Engineer: The target is a HicB family protein from Bacillota, possibly just one domain of it. The site is a patch of strands and loops rich in acidic residues, and the binder is a nanobody.

Target sequence: MLKTYPAIFHKEGTGYWVEFPEFGGGTEGKNIDEAMKNAREILENVLASYIDEGMALPTPSDILKIEVLDGFVSMIQIDPAPFVRSNKALGKM

Starting nanobody: QVQLQESGGGLVQAGGSLRLSCAASGYTVSKLLVAWYRQAPGKEREFVAAIDFADLKKYADSVKGRFTISRDNAKNTVYLQMNSLKPEDTAVYYCAARLTGGGTSRLYWGQGTQVTVSS

Here is the predicted structure of the unmutated complex.
Amino acid sequence: MLKTYPAIFHKEGTGYWVEFPEFGGGTEGKNIDEAMKNAREILENVLASYIDEGMALPTPSDILKIEVLDGFVSMIQIDPAPFVRSNKALGKM
Amino acid sequence: QVQLQESGGGLVQAGGSLRLSCAASGYTVSKLLVAWYRQAPGKEREFVAAIDFADLKKYADSVKGRFTISRDNAKNTVYLQMNSLKPEDTAVYYCAARLTGGGTSRLYWGQGTQVTVSS
Repeated sequence: MLKTYPAIFHKEGTGYWVEFPEFGGGTEGKNIDEAMKNAREILENVLASYIDEGMALPTPSDILKIEVLDGFVSMIQIDPAPFVRSNKALGKM
Repeated sequence: QVQLQESGGGLVQAGGSLRLSCAASGYTVSKLLVAWYRQAPGKEREFVAAIDFADLKKYADSVKGRFTISRDNAKNTVYLQMNSLKPEDTAVYYCAARLTGGGTSRLYWGQGTQVTVSS
């Protein structure tokens, strides 16, 4: 049950802040490795929350149709299943 | 279509404060990432601050500790509190919101509000 969504990485000093177009939110990291790790983690939690609340997952935007003023787009792929409320109680599903 | 209206700009002495407002209509800001950018004459538009749906706040290094972004969902408005202003903060300040749907994601901009900091 892998899910893939675009994220925009905005460089700020030596670090990054990260925006997910579909969710209106994001995260940050002090370098690219930390920003990528945090991006995966926030996406896992956001998608698990959608699933827990019975909300439809948004369709990912076409990477070529994302307007970017500054930064670059990367596609972030995760599996939200371990983070869904019922699966947390049972551990890895 | 989201519409954004900035206000609160003006002329202020160095060391002073201003509070900018970005009032939104046509969409709910609580569901959006809203950002402030600024552009000084002859320069590229640069990032200042952003606030996401979960109130996670980001700041450019040049404004950390001096500027504070916040949101009032009841008024559908985002604020930028600017303290300890410096002449280099002089710029037109724009708020922007990202609107995503139908396989696309676009930035929507306000008209801008001028901030001038005199020494």

How do they meet?

Analyst: Binder CDR2 lies along target F23 to E28, near W17. CDR3 reaches target E19 and P21 and pairs with the backbone at K65 and E67, while the framework covers target L69. Numbering is sequential along each chain and follows no antibody scheme. All structures and outcomes are computed, not measured, with binding changes reflecting how a predictive model rates each interface.

Engineer: The first trial is T100→D, in CDR3. What happens?

Analyst: The modelled interface deteriorates sharply. Threonine rests against target P21 and E22 and hydrogen-bonds to the P21 backbone, whereas the variant has no reliable placement. Aspartate probably cannot donate that bond and may be repelled by E22.

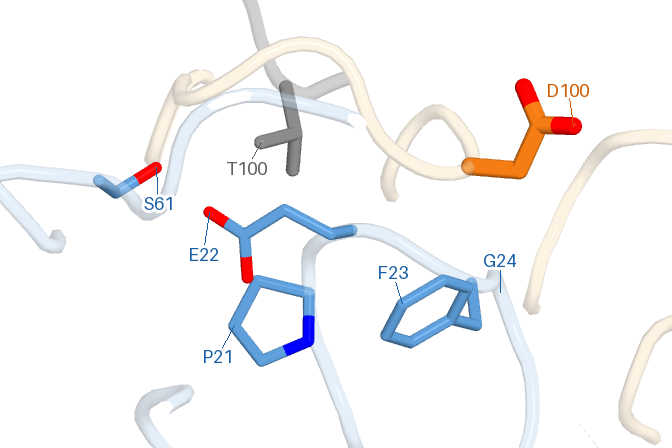
T100→D overlaid on the earlier pose near target P21 and E22, with the old side chain gray, the new one orange and target residues blue. Dashes in these pictures mark polar contacts in a single prediction; a bond that most other predictions lack is treated as absent in the text.

Engineer: What about K58→I/L107→Y, in CDR2 and CDR3?

Analyst: The pair is predicted to be very harmful. Lysine contacts target W17 and T27 and forms a salt bridge with E28, while binder L107 bonds through its backbone to target E67. The variant's position is uncertain, and either lost charge or added bulk could be responsible.

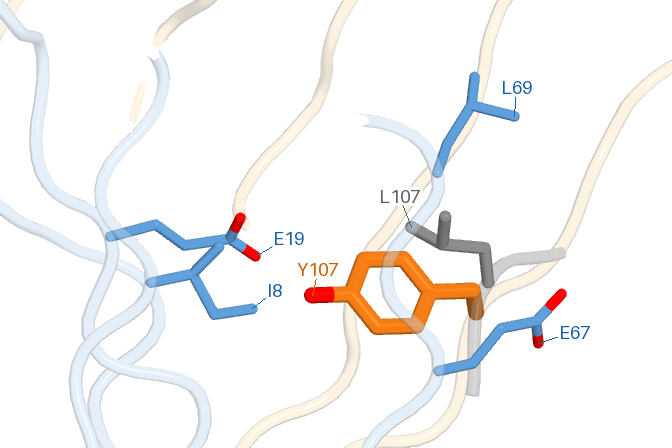
L107→Y overlaid on the earlier pose near target I8, E19, E67 and L69.

Engineer: And L32→Q/A50→V, in CDR1 and CDR2?

Analyst: The modelled interface deteriorates. The leucine only grazes target G24, and the alanine target W17. With no dependable pose for the variant, such light contacts leave the loss unexplained.

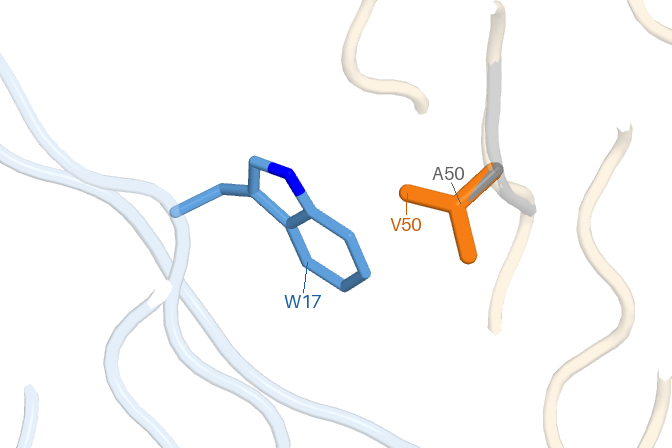
A50→V overlaid on the earlier pose beside target W17.

Engineer: How does K58→P fare?

Analyst: It is predicted to be severely harmful. Proline cannot reproduce lysine's long reach across target W17 or its salt bridge to E28, and it may distort the backbone. No clear binding arrangement emerges.

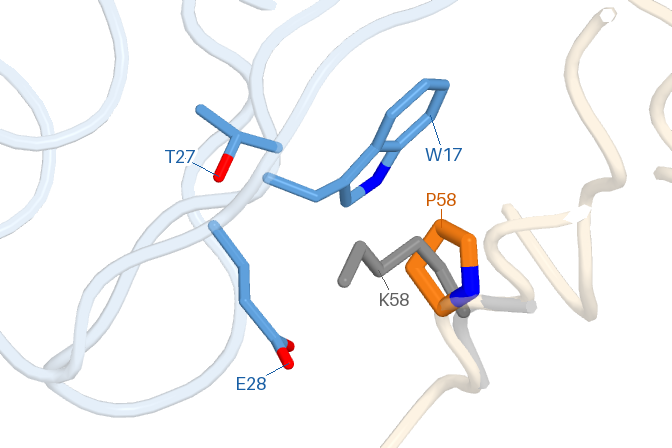
K58→P overlaid on the earlier pose near target W17, T27 and E28.

Engineer: What does D52→N do in CDR2?

Analyst: It is predicted to be harmless but no better, so the starting design stays. Aspartate sits against target G25 and bonds to the G26 backbone, while the similarly shaped asparagine just brushes G24 to G26. That suggests the charge is dispensable here.

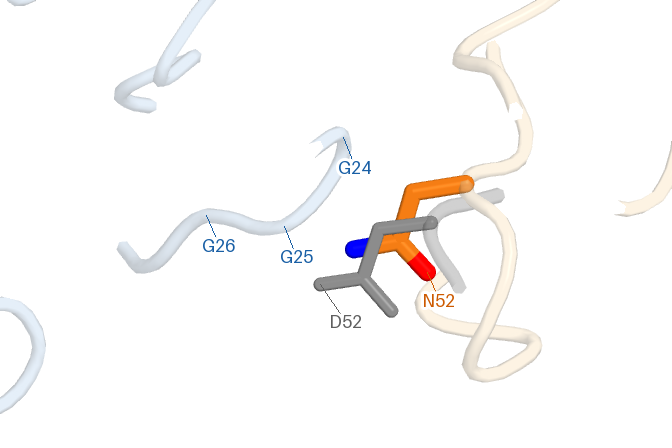
D52→N beside target G24, G25 and G26.

Engineer: And T28→P/K31→S, both in CDR1?

Analyst: The modelled interface improves, making this the best design so far. Neither new residue keeps steady contact with the target, and of the old pair only lysine skims G24. Elsewhere, binder D52 gains a bond to the target G25 backbone and binder L56 meets that glycine, while binder K58 stops packing against target E28. The benefit may come from loop shape, but neither swap can be credited alone.

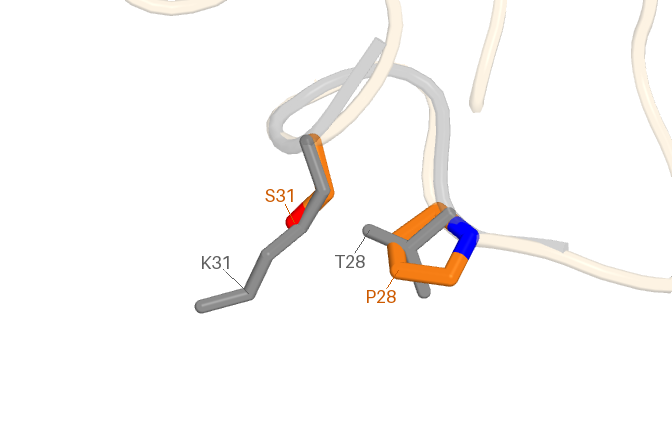
T28→P/K31→S with the old binder overlaid on the new pose and no target residue close enough to draw.

Engineer: Building on that, what about L107→K in CDR3?

Analyst: A steep deterioration of the modelled interface follows. Leucine lies against target E67 and V68 and keeps its backbone bond to E67. The lysine variant cannot be placed reliably, which suggests that nonpolar packing matters here despite the acids nearby.

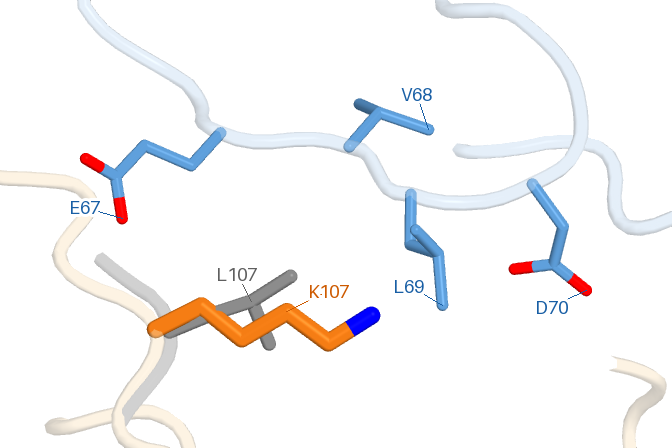
L107→K overlaid on the earlier pose near target E67 to D70.

Engineer: How about L56→T/R106→W, in CDR2 and CDR3?

Analyst: Together they are predicted to be very harmful. Leucine covers target G25 and G26, and arginine forms a salt bridge with target E67. Threonine is shorter and tryptophan uncharged, but the variant has no settled pose and their effects cannot be separated.

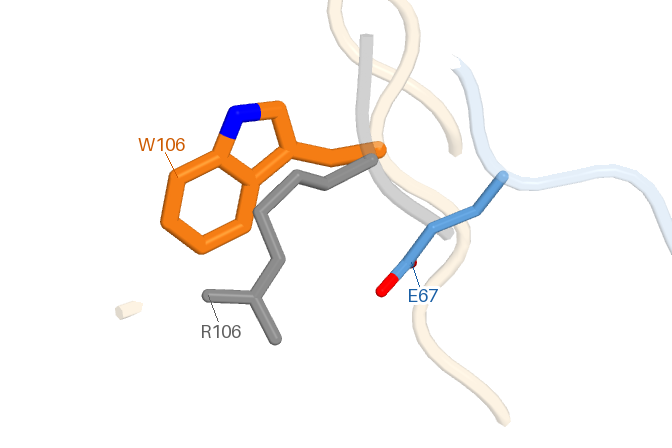
R106→W overlaid on the earlier pose beside target E67.

Engineer: What comes of K58→L?

Analyst: The modelled interface deteriorates badly. In the best design so far, this lysine leans on target W17. Leucine might seem suited to that ring, yet no convincing pose results, so lysine's charge or flexibility probably counts too.

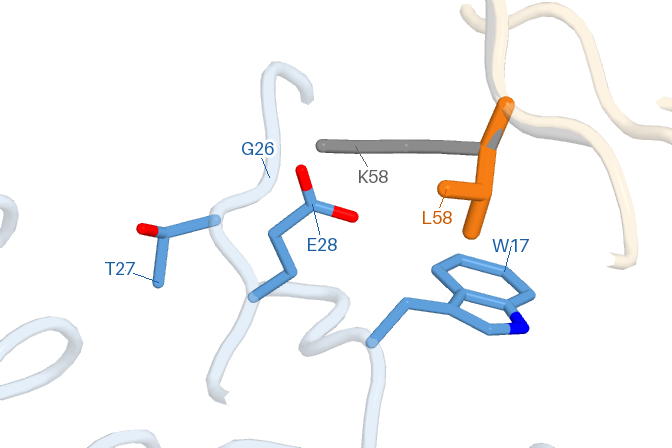
K58→L overlaid on the earlier pose near target W17 and G26 to E28.

Engineer: And K58→G/S105→G, in CDR2 and CDR3?

Analyst: This trial is predicted to be highly harmful. It removes the lysine side chain from target W17 and replaces a serine that touches target I66 and pairs with the K65 and E67 backbones. Glycine can still make backbone bonds but may loosen both loops. The placement is unresolved, as is each swap's share.

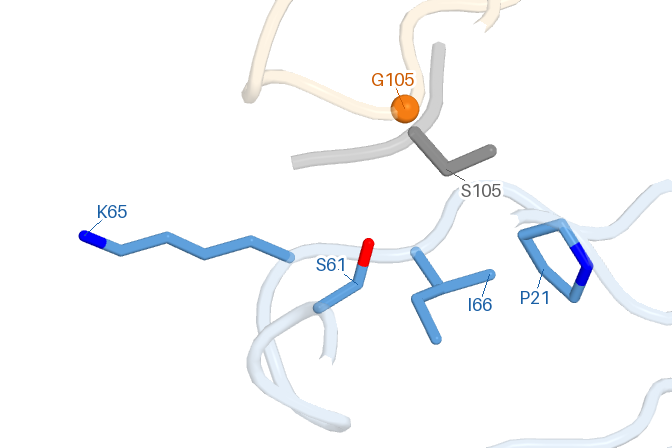
S105→G overlaid on the earlier pose near target P21, S61, K65 and I66.

Engineer: What about L56→W in CDR2?

Analyst: The modelled interface improves greatly, and the swap is carried forward. Leucine reaches only target G25 and G26, whereas tryptophan spans W17, G26, T27 and E28. Binder L33 also gains contact with target W17. The broad ring plausibly suits a surface where glycine leaves the backbone exposed beside an aromatic residue.

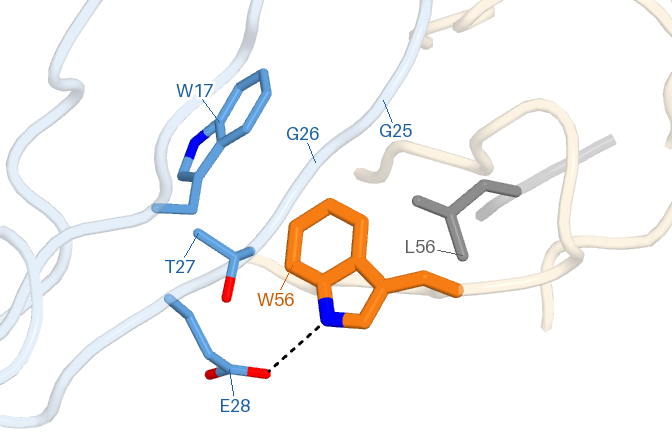
L56→W beside target W17 and G25 to E28.

Engineer: How does R98→K fare in CDR3?

Analyst: It is predicted to be very harmful. Arginine touches target I8 and P21, forms a salt bridge with E19 and bonds to the E67 backbone. Lysine keeps the charge but yields no trustworthy pose, perhaps because linking those partners takes arginine's wide, flat head.

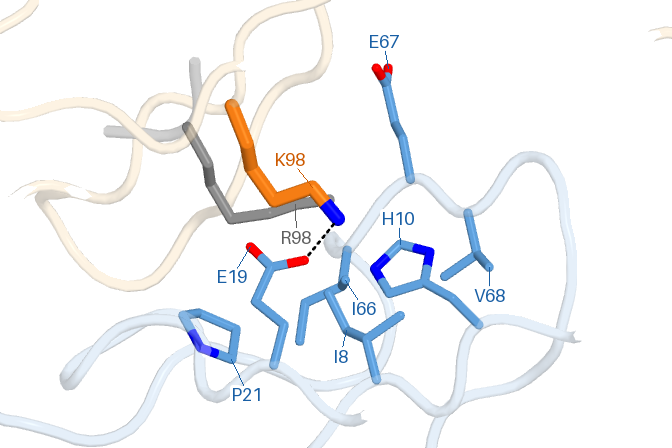
R98→K among target I8, E19, P21 and E67.

Engineer: And R98→Q?

Analyst: Here too the modelled interface deteriorates sharply, leaving the binder's position uncertain. Glutamine can donate hydrogen bonds, but it is shorter and cannot form the salt bridge to target E19. Both swaps point to a need for arginine's shape and charge together.

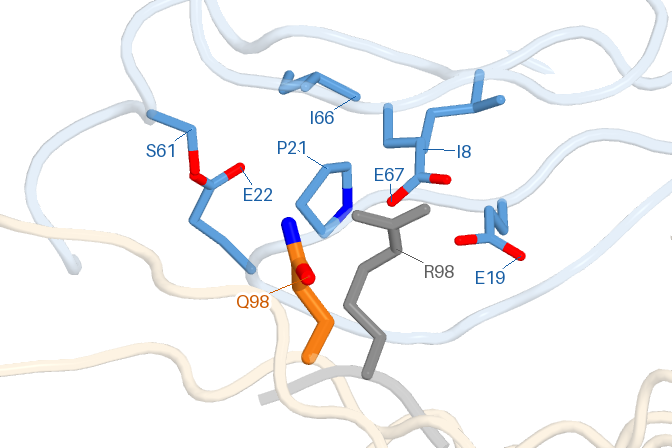
R98→Q among target I8, E19, P21 and E67.

Engineer: What does K58→A do?

Analyst: It is predicted to be harmful. Lysine now touches target E12 and W17 and pairs with E28, while alanine keeps only W17. Binder Y37 and T100 also lose hydrogen bonds to the target. Every replacement tried here removes a positive charge near acidic residues, which is a plausible common cause.

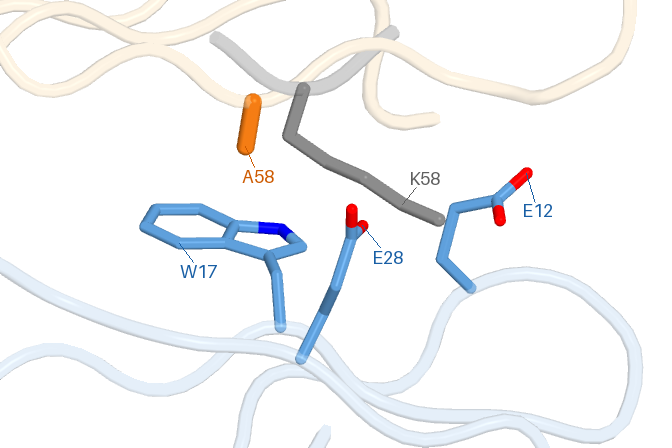
K58→A beside target E12, W17 and E28.

Engineer: How about V34→M in CDR1?

Analyst: That swap is predicted to be helpful and joins the best design so far. Neither side chain has lasting contact with the target. Binder A54 gains contact with target G24 and binder R106 regains its salt bridge to E67, although some packing on target P21 and E22 is lost. Methionine may adjust the nanobody's core, but the contacts do not establish that.

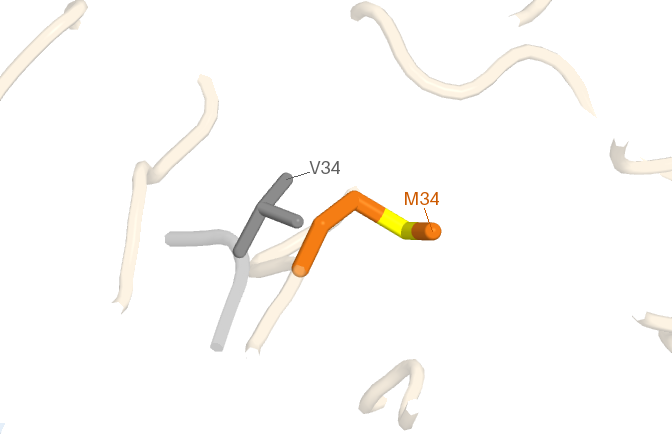
V34→M, with no target residue close enough to draw.

Engineer: And D52→S/W56→T, both in CDR2?

Analyst: The modelled interface deteriorates greatly. Serine still touches target G24, with the hydrogen bond moving from the G25 backbone to G24. Threonine scarcely reaches G25, where tryptophan covers target W17 and G25 to T27 and bonds to the G26 backbone. The lost ring may matter, though this trial does not isolate it.

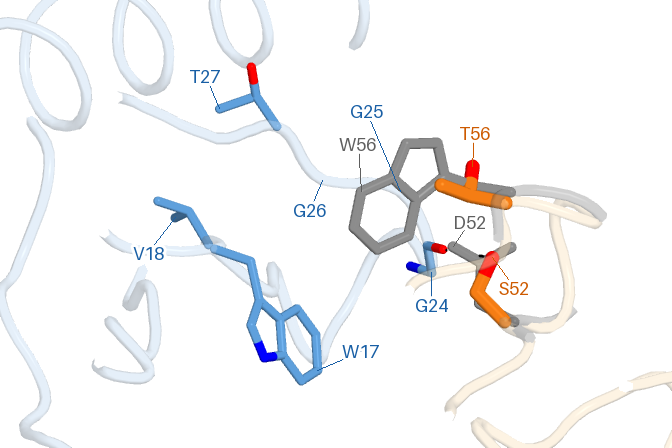
D52→S/W56→T near target W17 and G24 to T27.

Engineer: What happens with W56→Y?

Analyst: It is predicted to be strongly harmful. Tyrosine retains target G25 and G26 but loses W17, T27 and the backbone bond. Binder A50 and K58 also lose packing on target W17 and E28, respectively. An aromatic ring alone seems insufficient without tryptophan's breadth and ring NH.

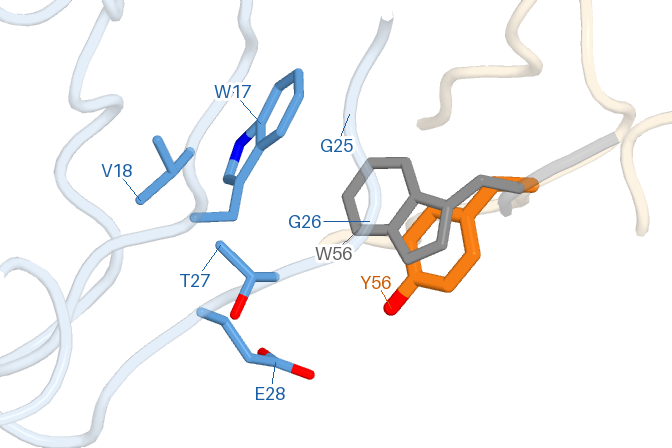
W56→Y near target W17 and G25 to E28.

Engineer: Which design ranks highest overall?

Analyst: The one carrying T28→P/K31→S/V34→M/L56→W. Its modelled interface is confidently placed and greatly improved over the start, although real binding is unknown.

Final nanobody: QVQLQESGGGLVQAGGSLRLSCAASGYPVSSLLMAWYRQAPGKEREFVAAIDFADWKKYADSVKGRFTISRDNAKNTVYLQMNSLKPEDTAVYYCAARLTGGGTSRLYWGQGTQVTVSS

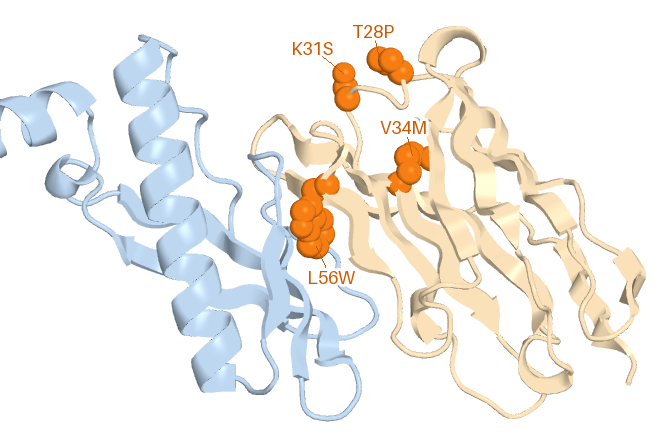
The whole final complex, with the target pale blue, the binder pale orange and side chains that differ from the start as orange spheres.

Engineer: So what does this target want from a binder?

Analyst: The predictions favor tryptophan at binder position 56, lying across target W17 and G25 to T27. They also favor positive residues facing the target's acids: arginine at 98 for E19, and lysine at 58 for E12 and E28. In CDR3, they prefer a small neutral hydrogen-bond donor at 100 and leucine at 107. Binder S105 supplies backbone pairing and R106 a salt bridge, though neither is tested alone, and the untested framework residues Y37, R45 and W109 cover target L69. In CDR1, M34 and the P28 and S31 pair appear to help indirectly.

The predictions argue against an acid at 100, lysine at 107, a neutral residue at 58, a smaller side chain at 56, and even the conservative change to lysine at 98.